The binder covers a largely helical patch on the hydrogenase 3 maturation endopeptidase HyCI from a Chloroflexota bacterium. Nonpolar side chains line much of this surface, with glutamates and other polar residues among them and loops alongside. Every structure and binding outcome described here is computed, not measured.

Target sequence: MDWQTAFKQTLAGLRTPNQPPRIAVLGIGHELCGDDAAGIMLARALNIKAGNYGWLLALETGPAPENFTGSLRRFKPDLVLLVDAAQMNTAPGEVRWLDWGNLTGISASTHTMPLNIVVAYLTVELGCQAGFLGIQPVGNAVGAALSPKVQKAVESTVKTLIEVLTVSTTVAESL

Starting binder, 80 residues: NKKREKAKELLKQILRLIFKMIAGGEIDEDEFKELEKLLDKFFEAIDSLDPDDPDDKEFMQKYTSIAQQVFVILEERRNQ

Predicted structure:
Amino acid sequence: MDWQTAFKQTLAGLRTPNQPPRIAVLGIGHELCGDDAAGIMLARALNIKAGNYGWLLALETGPAPENFTGSLRRFKPDLVLLVDAAQMNTAPGEVRWLDWGNLTGISASTHTMPLNIVVAYLTVELGCQAGFLGIQPVGNAVGAALSPKVQKAVESTVKTLIEVLTVSTTVAESL
Amino acid sequence: NKKREKAKELLKQILRLIFKMIAGGEIDEDEFKELEKLLDKFFEAIDSLDPDDPDDKEFMQKYTSIAQQVFVILEERRNQ
Repeated sequence: MDWQTAFKQTLAGLRTPNQPPRIAVLGIGHELCGDDAAGIMLARALNIKAGNYGWLLALETGPAPENFTGSLRRFKPDLVLLVDAAQMNTAPGEVRWLDWGNLTGISASTHTMPLNIVVAYLTVELGCQAGFLGIQPVGNAVGAALSPKVQKAVESTVKTLIEVLTVSTTVAESL
Repeated sequence: NKKREKAKELLKQILRLIFKMIAGGEIDEDEFKELEKLLDKFFEAIDSLDPDDPDDKEFMQKYTSIAQQVFVILEERRNQ
């Protein structure tokens, strides 16, 4: 199942009658560290292109999404979507919906607590659903900027997220 | 449902304590012992859930490995 189908299915399961679902996107990684900045750059692009929607919060969390629980608690999301560069042994720039409860064999950005524990904490404390998008980096170290394939993946993913969320919001508002 | 809600409440308490430990850097010995007791109760509650119930199955799939990882973190901390 591709990530767009998994995302749409997750949105359909949120059951927020008479209002658009509230979505928080957490961009994880290290800015200026090549493809490891993919999640950060995705969140930044969402803020530029869709920052005026009250039902969308995009956070450039860096390596420590756990430091943003206060912002998330105030926003009250129905879904927290984590985005990070992940070694998935796939083609560079491939985007996958990952099982955040089982990240065996997947290396994501490092921080002081395993990401799956942070995600579990958020789901239980906020009463929300969670999703995790992995973006496959180009191998070997690169310079400060995203590689071309990862940059294209980020841009495409941002466009798709906005399109899907805008359609979902329009349907909720029409009710 | 009552059993799943009990397991969920235990999980909340476990995750609040482990998060306090990581964010603040320390929990005292009483909190450490409480976290161990909560983990024991959580695993008992998980064992009482119905794996054929789709809601229980989903809960077990998402959170059993999380509690196991918390247990490993506690074991590593005790040895330091």

The binder meets the target with its first and third helices. The best design so far is called the reference, and the starting binder is the first to fill that role.

## Trial 1: I22Y

Ile22, on the binder's first helix, rests against the target's Met113. With I22Y, affinity is estimated to be higher than that of the reference, so this variant becomes the new reference.

Tyr22 keeps the Met113 contact and also reaches the target's Thr112 and Pro114. Its broad ring probably covers more of this loop than isoleucine can.

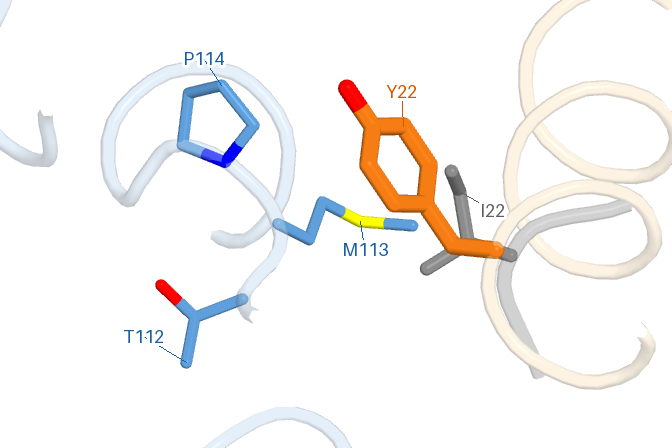
I22Y beside the target's Thr112, Met113 and Pro114, with the old side chain in gray, the new one in orange and target residues in blue. Here and below, any dashes link polar atoms that lie close in one sampled model; some don't hold up in repeat predictions, and the text doesn't count them.

## Trial 2: F19Y

The binder's Phe19 lies against the target's Glu66, Met113 and Tyr121. Under F19Y, predicted affinity drops sharply, and the reference stays.

The variant cannot be placed reliably on the target. Tyrosine adds only a hydroxyl, which suggests that this spot lacks either room or a hydrogen-bonding partner for it.

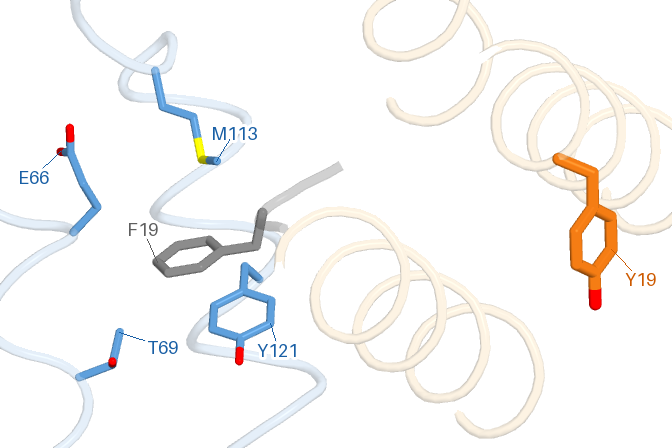
F19Y, overlaid on the earlier design's pose, with the target's Glu66, Thr69, Met113 and Tyr121.

## Trial 3: K62Q + Y63E

On the binder's third helix, Lys62 touches the target's Trp100. Tyr63 contacts Trp100, Ala120 and Val124 and forms a hydrogen bond with Thr123. With K62Q + Y63E in place, the model suggests much poorer binding, and both replacements are dropped.

No dependable binding arrangement emerges. Trading an aromatic ring for a charge against mostly nonpolar residues is a plausible cause, though Gln62 may contribute.

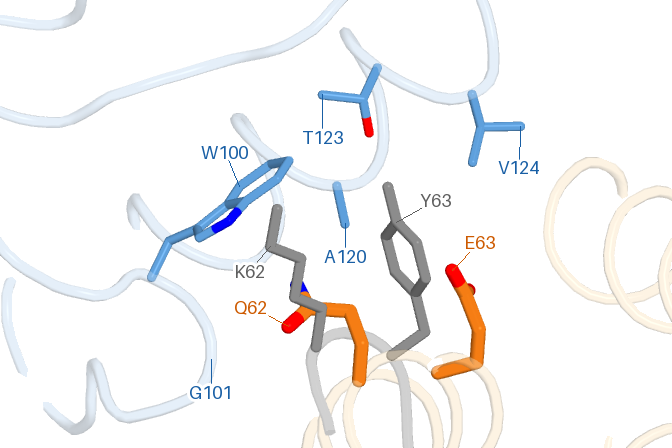
K62Q + Y63E with the target's Trp100, Gly101, Ala120, Thr123 and Val124.

## Trial 4: L11A

The binder's Leu11 sits against the target's Val124. The L11A variant is a weaker predicted binder than the reference and is set aside.

Ala11 has no consistent contact, and the binder's Tyr63 loses its hydrogen bond to the target's Thr123. Leucine's shape may both cover Val124 and steady the neighboring interface.

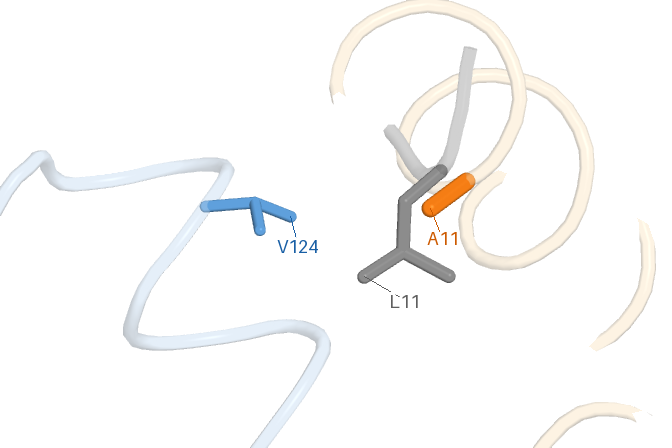
L11A beside the target's Val124.

## Trial 5: L11F + R16T

Here the binder's Leu11, next to the target's Val124, changes along with Arg16, which forms a salt bridge with the target's Glu125. If we introduce L11F + R16T, we see looser binding in the prediction, so the reference holds.

Phe11 contacts the target's Ala120 instead of Val124, while Thr16 makes no lasting contact. The altered packing, the missing charge pair or both could be responsible.

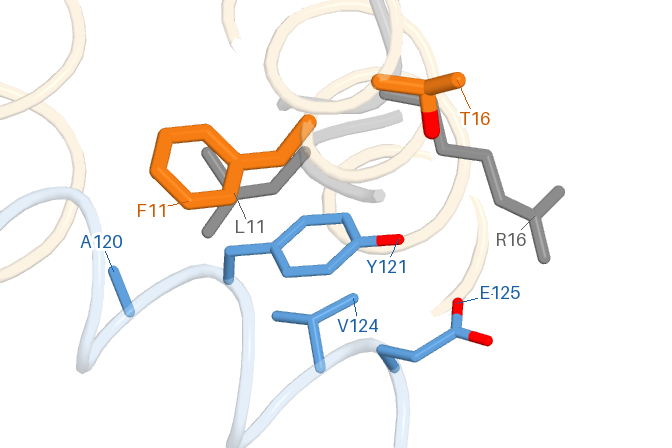
L11F + R16T with the target's Ala120, Tyr121, Val124 and Glu125.

## Trial 6: I18V + K62E

The binder's Ile18 grazes the target's Met113 and Ile117, and Lys62 leans on Trp100. Affinity with I18V + K62E is estimated to be lower than the reference's, and neither replacement is kept.

Val18 brushes only Met113, while Glu62 still meets Trp100. The shorter valine may leave a gap, or a negative charge may suit the tryptophan ring less well than lysine does.

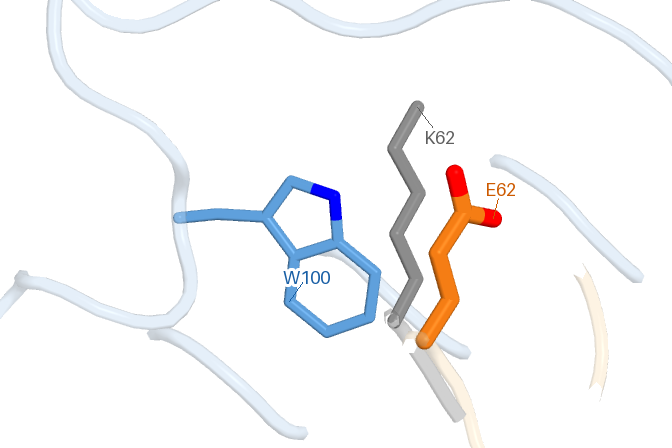
K62E beside the target's Trp100.

## Trial 7: F19M

The binder's Phe19 still contacts the target's Glu66, Met113 and Tyr121. Under F19M, computed affinity rises, and the replacement joins I22Y in the reference.

Met19 nestles against Met113 and Tyr121. Taken with the tyrosine result, this suggests a snug nonpolar site that a flexible chain fills more comfortably than a rigid ring.

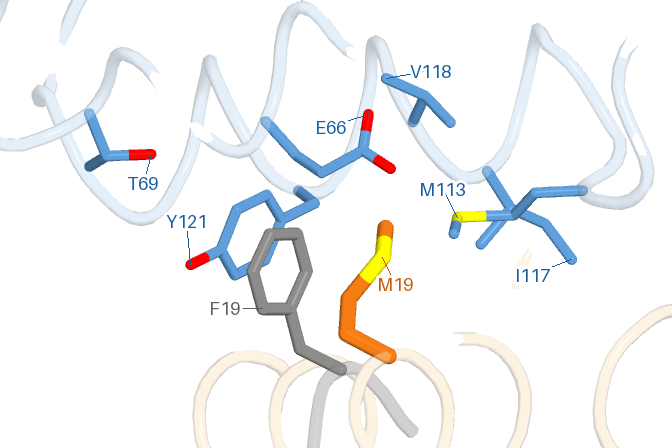
F19M among the target's Glu66, Thr69, Met113, Ile117, Val118 and Tyr121.

## Trial 8: K12Q + Y63M

The binder's Lys12 lies along the target's Val124 and Glu125. Tyr63 touches Trp100, Ala120 and Val124, with its hydrogen bond to Thr123. With K12Q + Y63M, the binder is expected to hold the target far less well, leaving the reference unchanged.

The model finds no convincing placement. Methionine is nonpolar but lacks tyrosine's ring and hydroxyl. Both trials that remove Tyr63 fare badly, which points to that residue, although each includes another replacement.

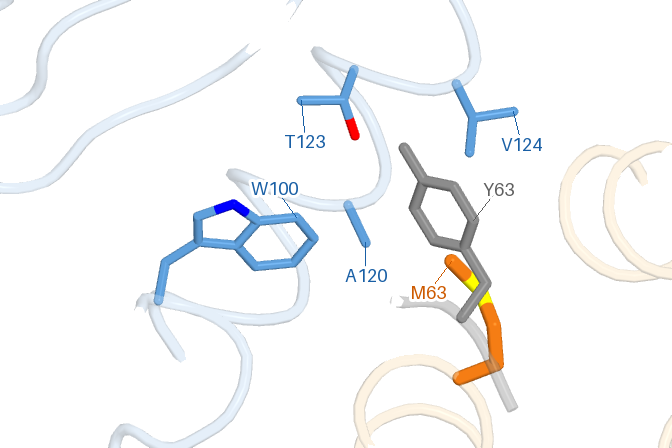
Y63M with the target's Trp100, Ala120, Thr123 and Val124.

## Trial 9: K8R + K12L

The binder's Lys8 touches the target's Val124, and Lys12 touches both Val124 and Glu125. The K8R + K12L variant is a stronger predicted binder than the reference and takes its place.

Arg8 forms a hydrogen bond with the backbone of Val124, and Leu12 lies against Val124 and Glu125. Arginine is well suited to backbone carbonyls, as leucine is to a valine side chain. Either or both may supply the gain.

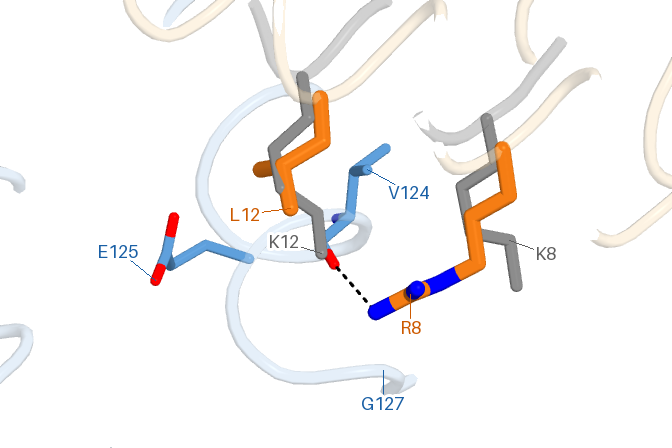
K8R + K12L with the target's Val124, Glu125 and Gly127.

## Trial 10: K57E

Lys57, on the binder's third helix, has no regular contact with the target. If we introduce K57E, modelled binding becomes much looser, and the lysine stays.

The variant has no trustworthy position on the target. Reversing the charge might disturb the binder's own helix, but the contacts offer no explanation.

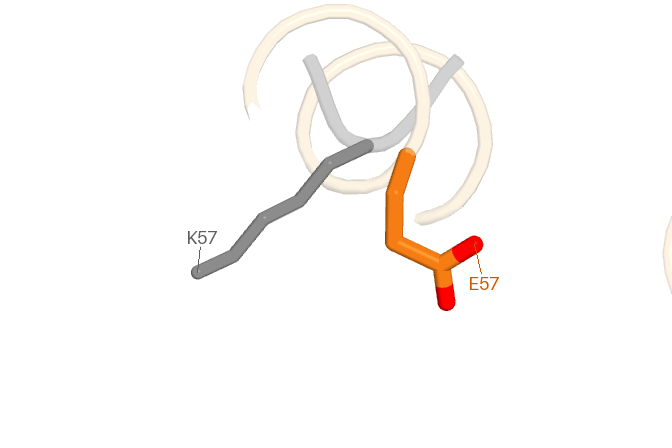
K57E, overlaid on the earlier design's pose, with no target residue close enough to draw.

## Trial 11: L17M + D50N

Neither Leu17, on the binder's first helix, nor Asp50, in one of its loops, consistently touches the target. Affinity with L17M + D50N is estimated to be far below the reference's, so the pair is discarded.

Again the complex cannot be modelled with confidence. Both replacements look chemically mild, and the interface does not reveal why they cost so much.

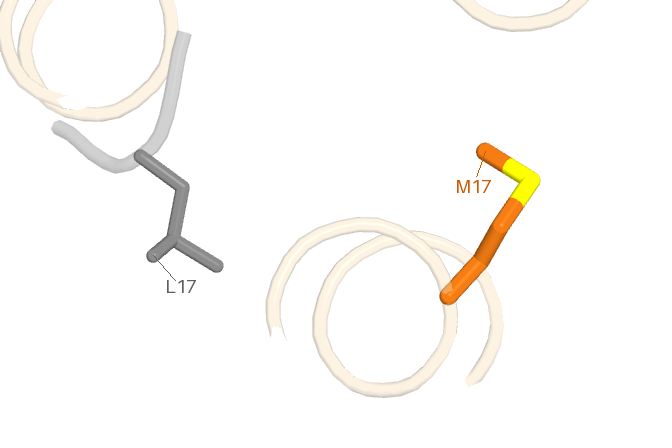
L17M, overlaid on the earlier design's pose, with no target residue near enough to show.

## Trial 12: F43V

Phe43 belongs to the binder's second helix and has no stable target contact. Under F43V, predicted affinity falls steeply, and the reference is retained.

Val43 does not engage the target either, yet the interface shifts. The binder's Arg8 gains a hydrogen bond to the target's Glu125 backbone, Leu12 reaches Tyr121, and Ile18 settles against Ile117. Meanwhile, the binder's Tyr63 loses Ala120 and Thr123, and Ile66 loses Asn116. Removing a large ring may change how the binder's helices sit together.

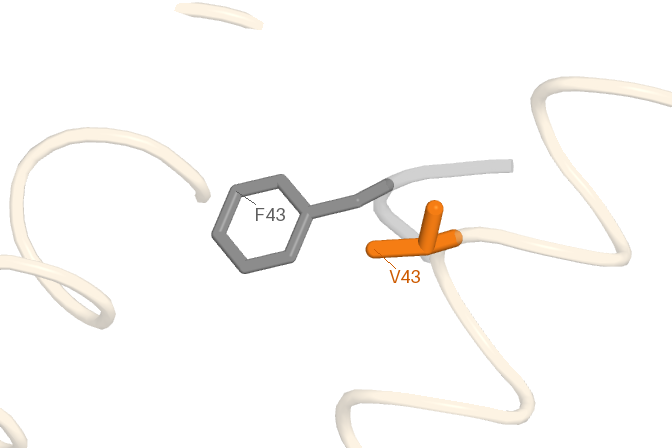
F43V, with no target residue close enough to draw.

## Trial 13: L39D + E58A

Leu39, on the binder's second helix, makes no sustained target contact, and Glu58 only skims the target's Gln129. With L39D + E58A in place, binding is expected to be much worse, and neither is carried forward.

Neither new residue engages the target consistently. Aspartate could disrupt the binder's core if Leu39 is buried there, but this trial cannot separate the two replacements.

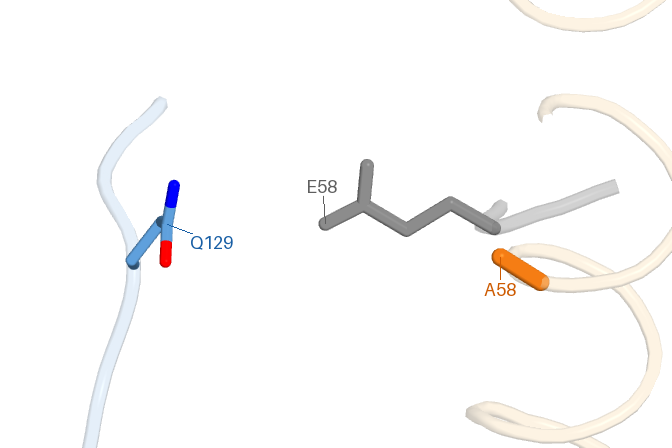
E58A near the target's Gln129.

## Trial 14: D47R

Asp47, also on the binder's second helix, has no persistent target contact. The D47R variant is comparable to the reference in predicted binding and does not displace it.

Arg47 likewise stays off the interface, although the binder's Ile66 picks up a contact with the target's Ile117. This position seems to tolerate either charge.

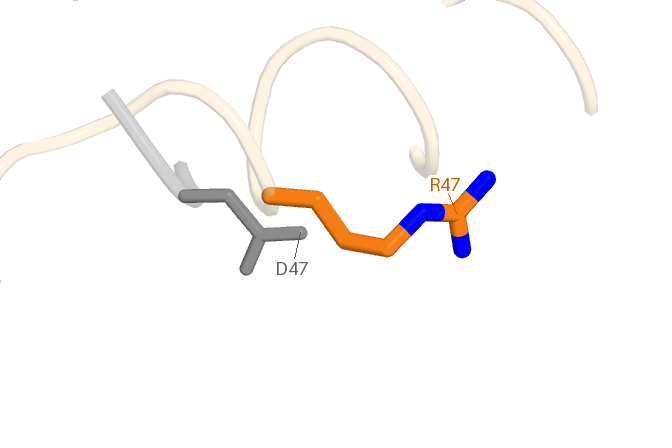
D47R, with no target residue near enough to show.

## Trial 15: R8G + L11I

The binder's Arg8 hydrogen-bonds to the backbone of the target's Val124, and Leu11 rests on the same residue. If we introduce R8G + L11I, the prediction is much looser binding, so the reference stands.

Gly8 scarcely reaches Val124, and Ile11 has no firm contact. The binder's Tyr63 loses its hydrogen bond to Thr123, and the target's Ile117 gains the binder's Ile66 as a partner but loses Gln69. Glycine removes a hydrogen-bonding side chain and tends to weaken helices, while isoleucine branches differently from leucine. Both may matter.

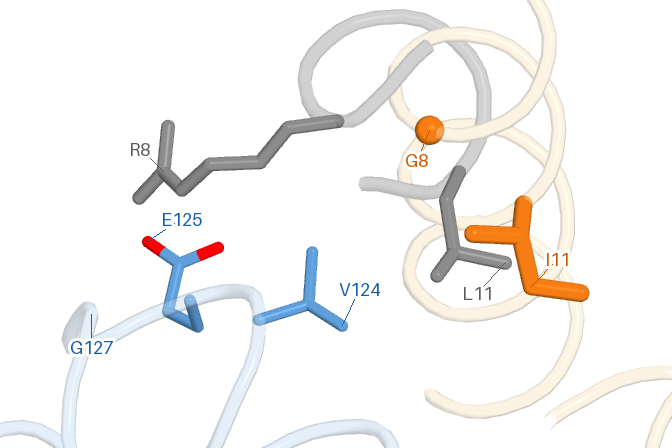
R8G + L11I with the target's Val124, Glu125 and Gly127.

## What the target wants

The best design comes from trial 9 and carries K8R + K12L + F19M + I22Y. Its interface is modelled with confidence, and it is predicted to bind far better than the starting binder.

Final sequence: NKKREKARELLLQILRLIMKMYAGGEIDEDEFKELEKLLDKFFEAIDSLDPDDPDDKEFMQKYTSIAQQVFVILEERRNQ

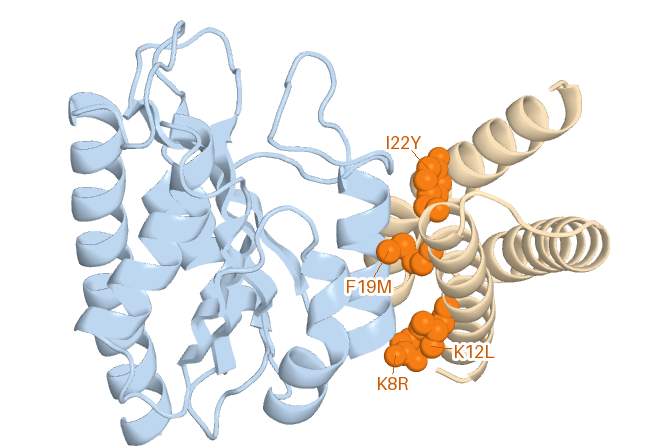
The final complex, with the target in pale blue, the binder in pale orange and side chains that differ from the start as orange spheres.

Along the binder's first helix, the predictions favor nonpolar cover for the target's Val124 from Leu11, Leu12 and Leu15, the last also contacting Ala120 and Tyr121. Polar links flank this patch, from the binder's Arg8 to the Val124 backbone and from Arg16 to Glu125. Binder position 19 does best with flexible methionine, which meets the target's Glu66, Met113 and Tyr121 in the final model. Position 22 favors a broad tyrosine over the target's Met113 and Pro114.

On the third helix, the predictions favor keeping Tyr63, whose ring covers the target's Ala120 and Val124 and which hydrogen-bonds to Thr123. The binder's Ile66 lies against Asn116 and Ala120, Gln69 hydrogen-bonds to Asn116 and touches Ile117, and Lys62 now hydrogen-bonds to Gln129. Leu15, Ile66 and Gln69 are never varied, so their roles rest on contacts alone.

The predictions argue against tyrosine at binder position 19, against shrinking Leu11 and, less directly, against reshaping Leu11 or replacing Tyr63. They also favor caution away from the interface, where F43V and K57E each sharply weaken modelled binding although neither original residue holds on to the target.